# Designing a nanobody against a DUF1573 domain-containing protein

The target was a DUF1573 domain-containing protein from Flavobacteriales.

Target sequence: MQEGAAEITFSKHEHDFGTIPEGEKAETVFEFKNTGKSALIITNAKATCGCTVPEWPKEPIAPGESGKISVIFNSKGRPGKNSKTVTLTTNTAKGKESVVIKANVTPKVKPS

Starting nanobody, numbered sequentially along its chain: EVQLVESGGGLVQPGGSLRLSCAASGGTFEILIMGWFRQAPGKEREFVAAINVSSGKAAYADSVKGRFTISADNSKNTAYLQMNSLKPEDTAVYYCAKYSPGPLYDWGQGTLVTVSS

Computed backbone of the complex, before any changes:
């Protein structure tokens, strides 16, 4: 059955932390708006290893209203270039929506 | 499998009120989001309201804001739709829905609401 679907529009689809030292926890927020005609429902938020999503809206988000997804990247043990995907399970037409974080992690001071 | 049972529909005059109920039963899964959709003759089914039954937070379509109130009894897996200041354009079959992961909903069979003088 097809009804007016929820749609999610992010202000950014990617966040690059740039170069950070290993051991840093970097945080960003992905802001979004429900640009659809039905309530937007997010039932799950998962990220690839190294990221956590400590907060995401559990309540239905009305058409025209906004919300936020917090993402934390823990760089410990992850030197070099990192690209991590955060996947939301939603009631949008695709059923899943994603954003990406990136970081170039410099190792902690190495012994000579 | 979840079962959704709507009740409370009927005939009412413009300006009147009705209260719809939707009881969820069966299955073993958690019910967090319930809602109401409606379908008028010749039109597509449209969103009316949804609620997180645990938190009580709700969302409404613009066409019903201020007139309709969705609520829930968390202990009974039941959602209610209080419809006030009813208009002829609110005439529709009202469907209870329970959100399933992904784009899917579980639906009830619907209850008819007719607003007519």
């Amino acid at each position: 059955m097809q009804e007016g679907a929820a749609e999610i529009t992010f202000s950014k689809h990617e966040h690059d932390f740039g170069t950070i030292p290993e051991g840093e926890k970097a945080e960003t927020v992905f802001e979004f708006k429900n640009t659809g005609k039905s309530a937007l429902i997010i039932t799950n938020a998962k990220a690839t290893c190294g990221c956590t999503v400590p907060e995401w809206p559990k309540e239905p988000i009305a058409p025209g209203e906004s919300g936020k997804i917090s993402v934390i990247f823990n760089s410990k043990g992850r030197p070099g270039k990192n690209s991590k995907t955060v996947t939301l399970t939603t009631n949008t037409a695709k059923g899943k929506e994603s954003v990406v974080i990136k970081a170039n992690v410099t190792p902690k001071v190495k012994p000579s | 499998e979840v079962q959704l049972v709507e009740s409370g529909g009927g005939l009412v005059q413009p300006g009147g009120s009705l209260r719809l109920s939707c009881a969820a039963s069966g299955g073993t899964f958690e019910i967090l989001i319930m809602g109401w959709f409606r379908q008028a003759p010749g039109k597509e089914r449209e969103f009316v309201a949804a609620i997180n039954v645990s938190s009580g937070k709700a969302a409404y379509a613009d066409s019903v804001k201020g007139r309709f109130t969705i609520s829930a009894d968390n202990s009974k897996n039941t959602a209610y739709l209080q419809m006030n200041s009813l208009k002829p354009e609110d005439t529709a079959v009202y469907y209870c829905a329970k959100y399933s992961p992904g784009p899917l909903y579980d639906w009830g069979q619907g209850t008819l609401v007719t607003v007519s003088s």

Every structure described here, and every gain, loss or lack of change in binding, was a computational estimate rather than a measurement.

## CDR2 and CDR3 opposite the target's Pro60 and Ile41

The first variant combined Ile51Leu in CDR2 with Tyr99Lys in CDR3 and was predicted to impair binding severely. In the starting design, the initial incumbent, Ile51 only grazed the target's Pro60, while Tyr99 rested against the target's Ile41, Thr43 and Asn91. The variant could not be placed reliably on the target. A flexible, charged lysine was probably a poor substitute for a ring lying on isoleucine, although the pair could not be judged separately.

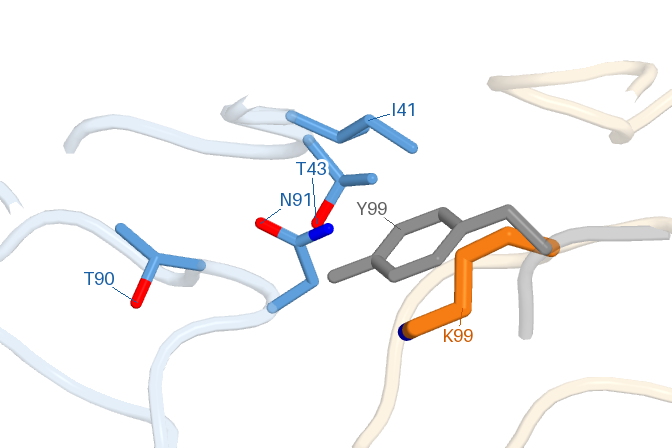
Tyr99Lys, with the variant laid onto the earlier design's pose beside target residues Ile41, Thr43, Thr90 and Asn91; in the close-ups, old side chains are gray, new ones orange and target residues blue. The close-ups each come from a single predicted structure, whose polar contacts are dashed; the text counts only contacts that most of the models share.

Ala50Gln with Ile51Val, both in CDR2, made the nanobody far less likely to bind, by the model. Ala50 had sat against the target's Pro60, and the variant had no dependable pose. A longer, polar glutamine may not have fitted where a methyl group met the proline ring, but the valine could also have contributed.

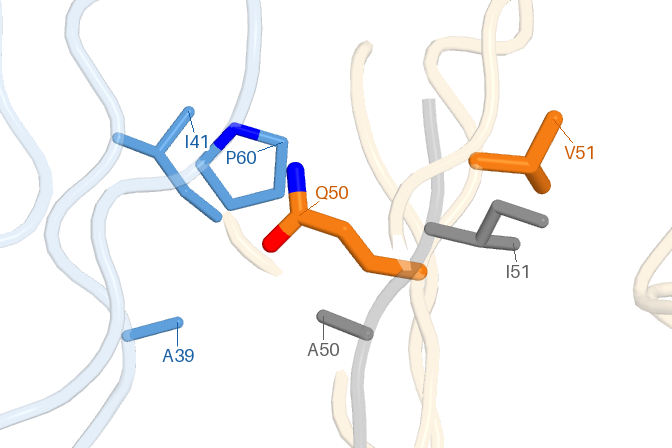
Ala50Gln and Ile51Val near target residues Ala39, Ile41 and Pro60.

Asn52Thr in CDR2, together with Tyr99Arg, was predicted to diminish binding sharply. Asn52 had formed a hydrogen bond to the backbone of the target's Lys58. No trustworthy pose emerged to show whether threonine could do the same. Arginine has a flat end, but its charge plausibly suited the target's Ile41 poorly.

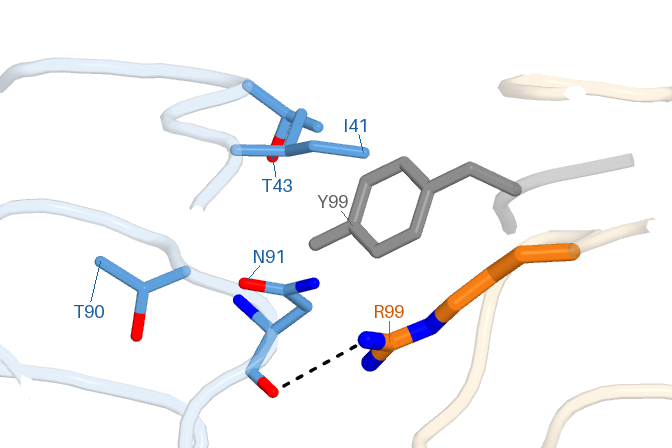
Tyr99Arg with target residues Ile41, Thr43, Thr90 and Asn91.

Pairing Asn52Ser with Tyr99Asp was predicted to impair binding greatly. These mutations shortened both the side chain that had reached the target's Lys58 and the one that had covered its Ile41, and the binding mode was again uncertain. Both positive and negative residues at position 99 had now accompanied large losses, suggesting a need for uncharged surface, though each had come with a second mutation.

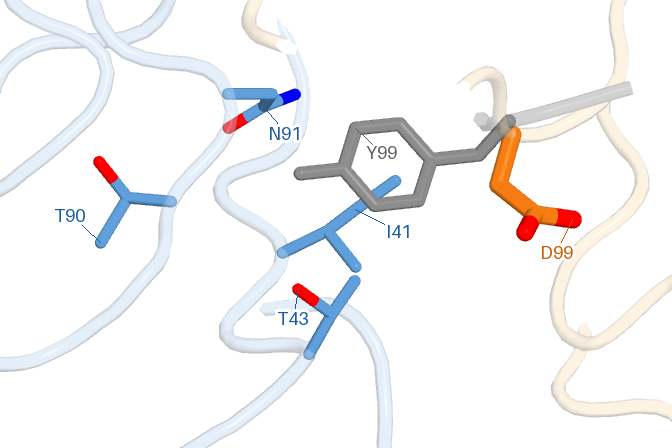
Tyr99Asp beside the target's Ile41, Thr43, Thr90 and Asn91.

Ala58Ile alone, in CDR2, was predicted to diminish binding. Ala58 had only brushed the target's Pro60, and the isoleucine variant gave no reliable pose. A branched side chain may have disturbed this part of CDR2, but such a marginal contact did not explain the loss.

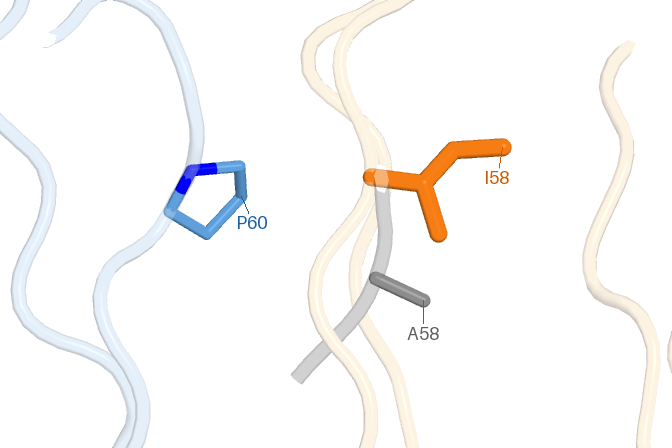
Ala58Ile next to the target's Pro60.

With Tyr99Trp, the nanobody was less likely to bind, by the model. Tryptophan kept tyrosine's contacts with the target's Ile41, Thr43 and Asn91, reached Thr90 as well, and formed a hydrogen bond to Thr43. The contacts therefore offered no reason for the decline. The larger ring may have fitted less comfortably, a reminder that touching more of a target need not mean fitting it better.

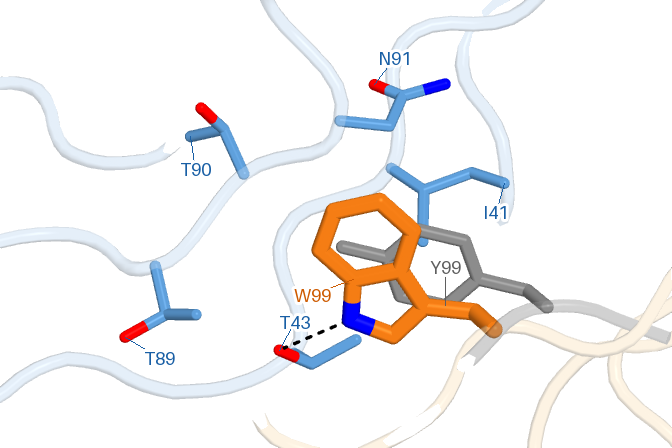
Tyr99Trp among target residues Ile41, Thr43, Thr89, Thr90 and Asn91.

## The surface around the target's Ile41 and Thr43

Ile33Phe in CDR1 was predicted to improve binding. Isoleucine had touched only the target's Ile41, whereas phenylalanine also lay against Thr43, on a strand, and Pro60, in a loop. These residues all offer nonpolar carbon, and a flat ring apparently had the right size to span them. This variant became the incumbent, so Phe33 was carried forward.

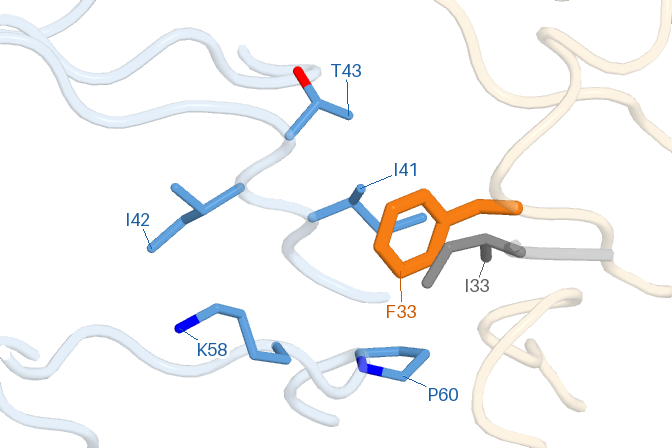
Ile33Phe with target residues Ile41, Ile42, Thr43, Lys58 and Pro60.

Tyr99Lys, this time by itself, was predicted to impair binding severely. In the incumbent, Tyr99 leaned on the target's Ile41 and Asn91; with lysine, no convincing pose was found. Lysine alone was thus enough to cause a large predicted loss. Together with the tryptophan result, this suggested that the site favored an uncharged ring of tyrosine's size.

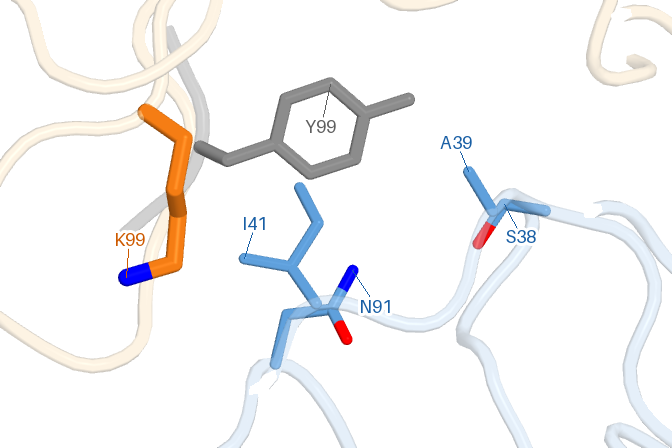
Tyr99Lys near the target's Ser38, Ala39, Ile41 and Asn91.

## The target's Lys58–Glu59 loop and Thr89–Ala93 stretch

Asn52Met with Pro103Gly in CDR3 was predicted to leave binding about the same. Methionine replaced the hydrogen bond to the target's Lys58 backbone with packing against that residue. Pro103 had rested on the target's Ala93, while glycine only skimmed Thr90, Asn91 and Thr92. Either both mutations were tolerated or their effects cancelled, and the incumbent stayed.

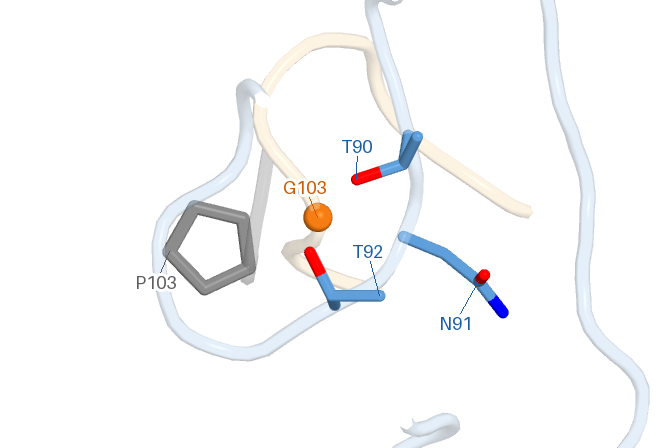
Pro103Gly, with the old binder laid onto the new pose beside target residues Thr90, Asn91 and Thr92.

Phe29Ser in CDR1 and Leu104Asn in CDR3 were together predicted to boost binding. Neither old residue had a steady contact with the target. Ser29 had none either, and Asn104 just reached the target's Gln2. Elsewhere, the binder's Asn52 gained a hydrogen bond and packing with the target's Glu59, while Tyr99 lost its contact with the target's Asn91.

Replacing two hydrophobic side chains with polar ones may have let the loops settle differently, but the effect appeared indirect, and neither mutation could be credited alone. Both were kept in the new incumbent.

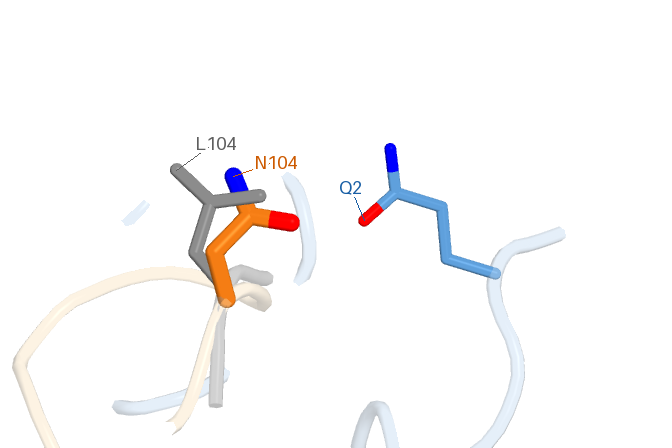
Leu104Asn beside the target's Gln2.

Ser55Ala with Lys57Arg, both in CDR2, was predicted to diminish binding. Ser55 had donated a hydrogen bond to the target's Glu59, which alanine could not do. Arg57 kept lysine's packing on Glu59 and added a salt bridge, but Asn52 lost its hold on that glutamate.

Farther away, the binder's Lys65 paired with the target's Glu65, the binder's Asp62 came close to that same negative charge, and framework Arg45 lost a backbone hydrogen bond with the target's Glu3. The new salt bridges seemingly did not make up for the other changes.

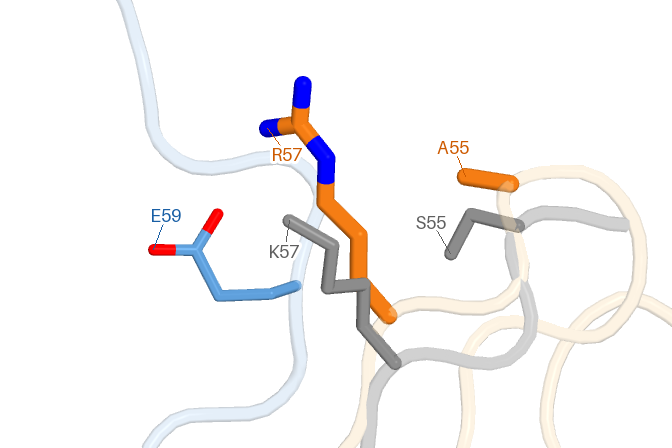
Lys57Arg and Ser55Ala around the target's Glu59.

The variant carrying Ser55Ala and Pro103Gly was less likely to bind, by the model. Both Ser55 and Asn52 again lost their hydrogen bonds to the target's Glu59. Glycine gave up proline's contacts with the target's Gln2 and Ala93 and instead formed backbone hydrogen bonds with Asn91 and Thr92. The binder's Tyr99 gained contact with the target's Ala39, and Tyr105 bonded to its Ser38, while framework Phe47 left Ser38 and Arg45 lost its bond to Glu3.

Since Pro103Gly had earlier appeared in a neutral pair, the missing serine hydroxyl was the likelier cause, although it was never tested alone.

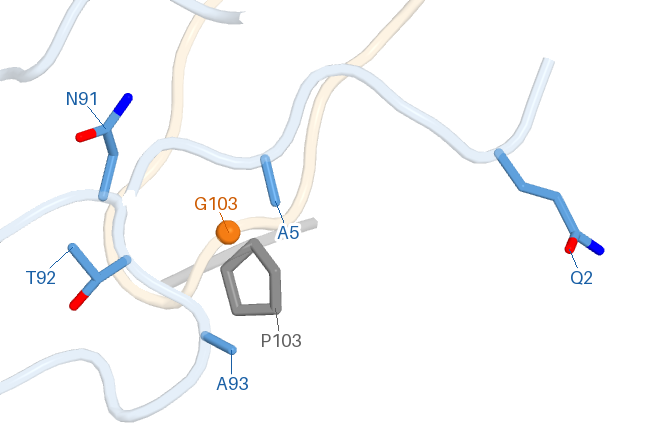
Pro103Gly with target residues Gln2, Ala5, Asn91, Thr92 and Ala93.

For Gly102Ala in CDR3, the model predicted essentially no change in binding. Glycine had made a backbone-to-backbone hydrogen bond with the target's Thr90, whereas alanine made only light contact with Thr90, Asn91, Thr92 and Gly95. The bond between the binder's Arg45 and the target's Glu3 disappeared too. Neither hydrogen bond therefore seemed essential, and the incumbent was retained.

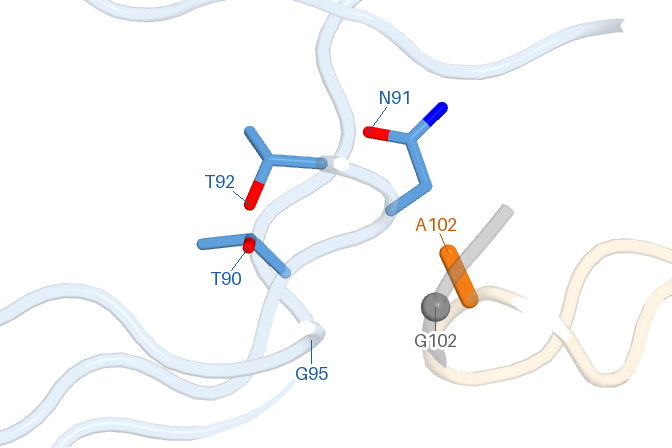
Gly102Ala near the target's Thr90, Asn91, Thr92 and Gly95.

Ser55Arg, combined with Pro101Leu in CDR3, was predicted to impair binding. Arginine exchanged serine's hydrogen bond to the target's Glu59 for a salt bridge and lay against its Lys58. Leucine kept proline's contact with the target's Thr89 and added Thr43. The binder's Lys65 paired with the target's Glu65, but the hydrogen bonds from Asn52 to Glu59 and from Arg45 to Glu3 were lost.

The long arginine may have upset the close polar contacts around Glu59, or removing proline may have loosened CDR3. The pair left both explanations open.

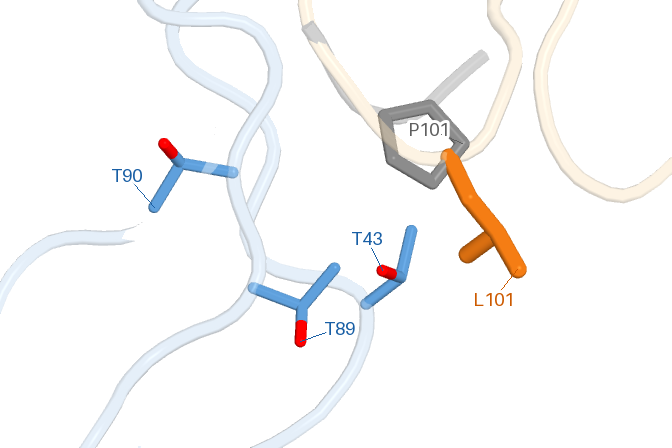
Pro101Leu beside target residues Thr43, Thr89 and Thr90.

## CDR1 between the target's Ile41 and Pro60

Phe33Trp was predicted to diminish binding drastically. Tryptophan still touched the target's Ile41 and Pro60, but it left Thr43 and met Lys58 and Glu59 instead. The binder's Asn52 lost its contacts with Glu59 and Arg45 its bond to Glu3, although Tyr99 regained the target's Asn91. The double ring was probably too large for the space phenylalanine filled, and so intruded on the loop that CDR2 held.

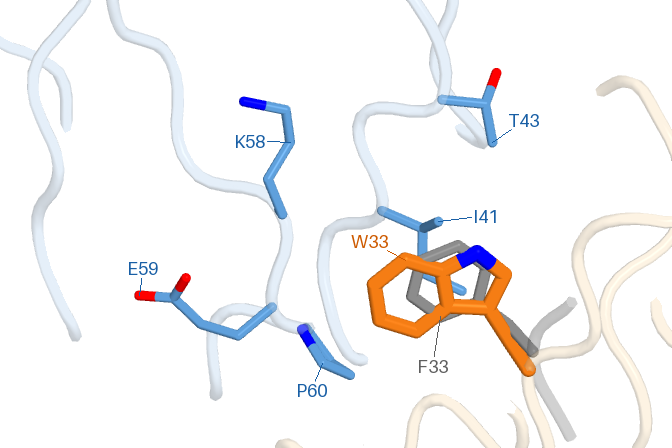
Phe33Trp among the target's Ile41, Thr43, Lys58, Glu59 and Pro60.

Glu30Lys with Phe33Val, both in CDR1, left the nanobody less likely to bind, by the model. Position 30 had no steady target contact with either charge. Valine touched only the target's Ile41, giving up Thr43 and Pro60. The binder's Lys65 and Tyr105 gained polar contacts with the target's Glu65 and Ser38, respectively, while Asn52 lost Glu59 and Arg45 lost its bond to Glu3. An underfilled site at position 33 would match the earlier comparison of isoleucine with phenylalanine, though an effect of Lys30 could not be excluded.

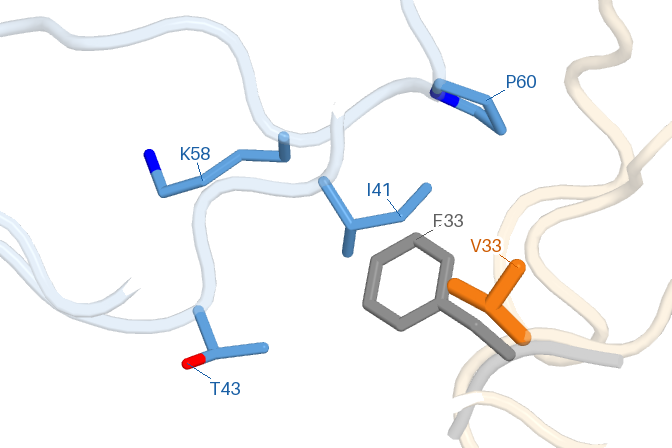
Phe33Val with target residues Ile41, Thr43, Lys58 and Pro60.

## The interface as a whole

The best design carried Phe29Ser, Ile33Phe and Leu104Asn. It was far more likely to bind than the starting nanobody, by the model, and its interface was predicted with moderate confidence.

Final nanobody sequence: EVQLVESGGGLVQPGGSLRLSCAASGGTSEILFMGWFRQAPGKEREFVAAINVSSGKAAYADSVKGRFTISADNSKNTAYLQMNSLKPEDTAVYYCAKYSPGPNYDWGQGTLVTVSS

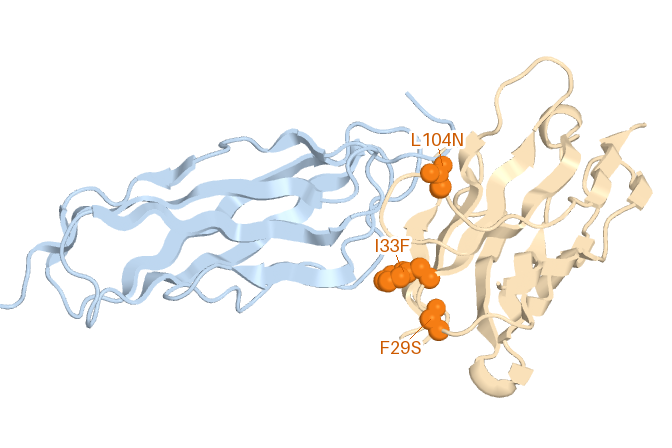
The whole final complex, with the target in pale blue, the binder in pale orange and the side chains that differ from the start as orange spheres.

The predictions favored a binder that covered the target's Ile41, Thr43 and Pro60 with closely fitting, uncharged side chains. Phenylalanine at binder position 33 spanned all three, with Tyr99 also on Ile41 and the small Ala50 and Ala59 against Pro60. Around the target's Glu59, they favored the short hydrogen-bonding side chains of Ser55 and Asn52, alongside Lys57, although these positions were only ever changed in pairs.

In CDR3, the binder's Pro101, Gly102, Pro103 and Tyr105 followed the target's Thr89–Ala93 stretch, with some apparent tolerance at positions 102 and 103. Framework Phe47 lay on the target's Ser38, Ala39 and Pro63, and Phe37 and Arg45 met its N-terminal end. At the margins, polar residues at binder positions 29 and 104 were favored as a pair.

The predictions argued against charge at position 99, tryptophan at 33 or 99, and isoleucine at 58. More tentatively, they disfavored shrinking residue 33, enlarging Ala50 or replacing Ser55. Added contacts and salt bridges did not by themselves improve predicted binding; what this target appeared to want was a ring of the right size on its nonpolar surface, with the hydrogen bonds to Glu59 left intact.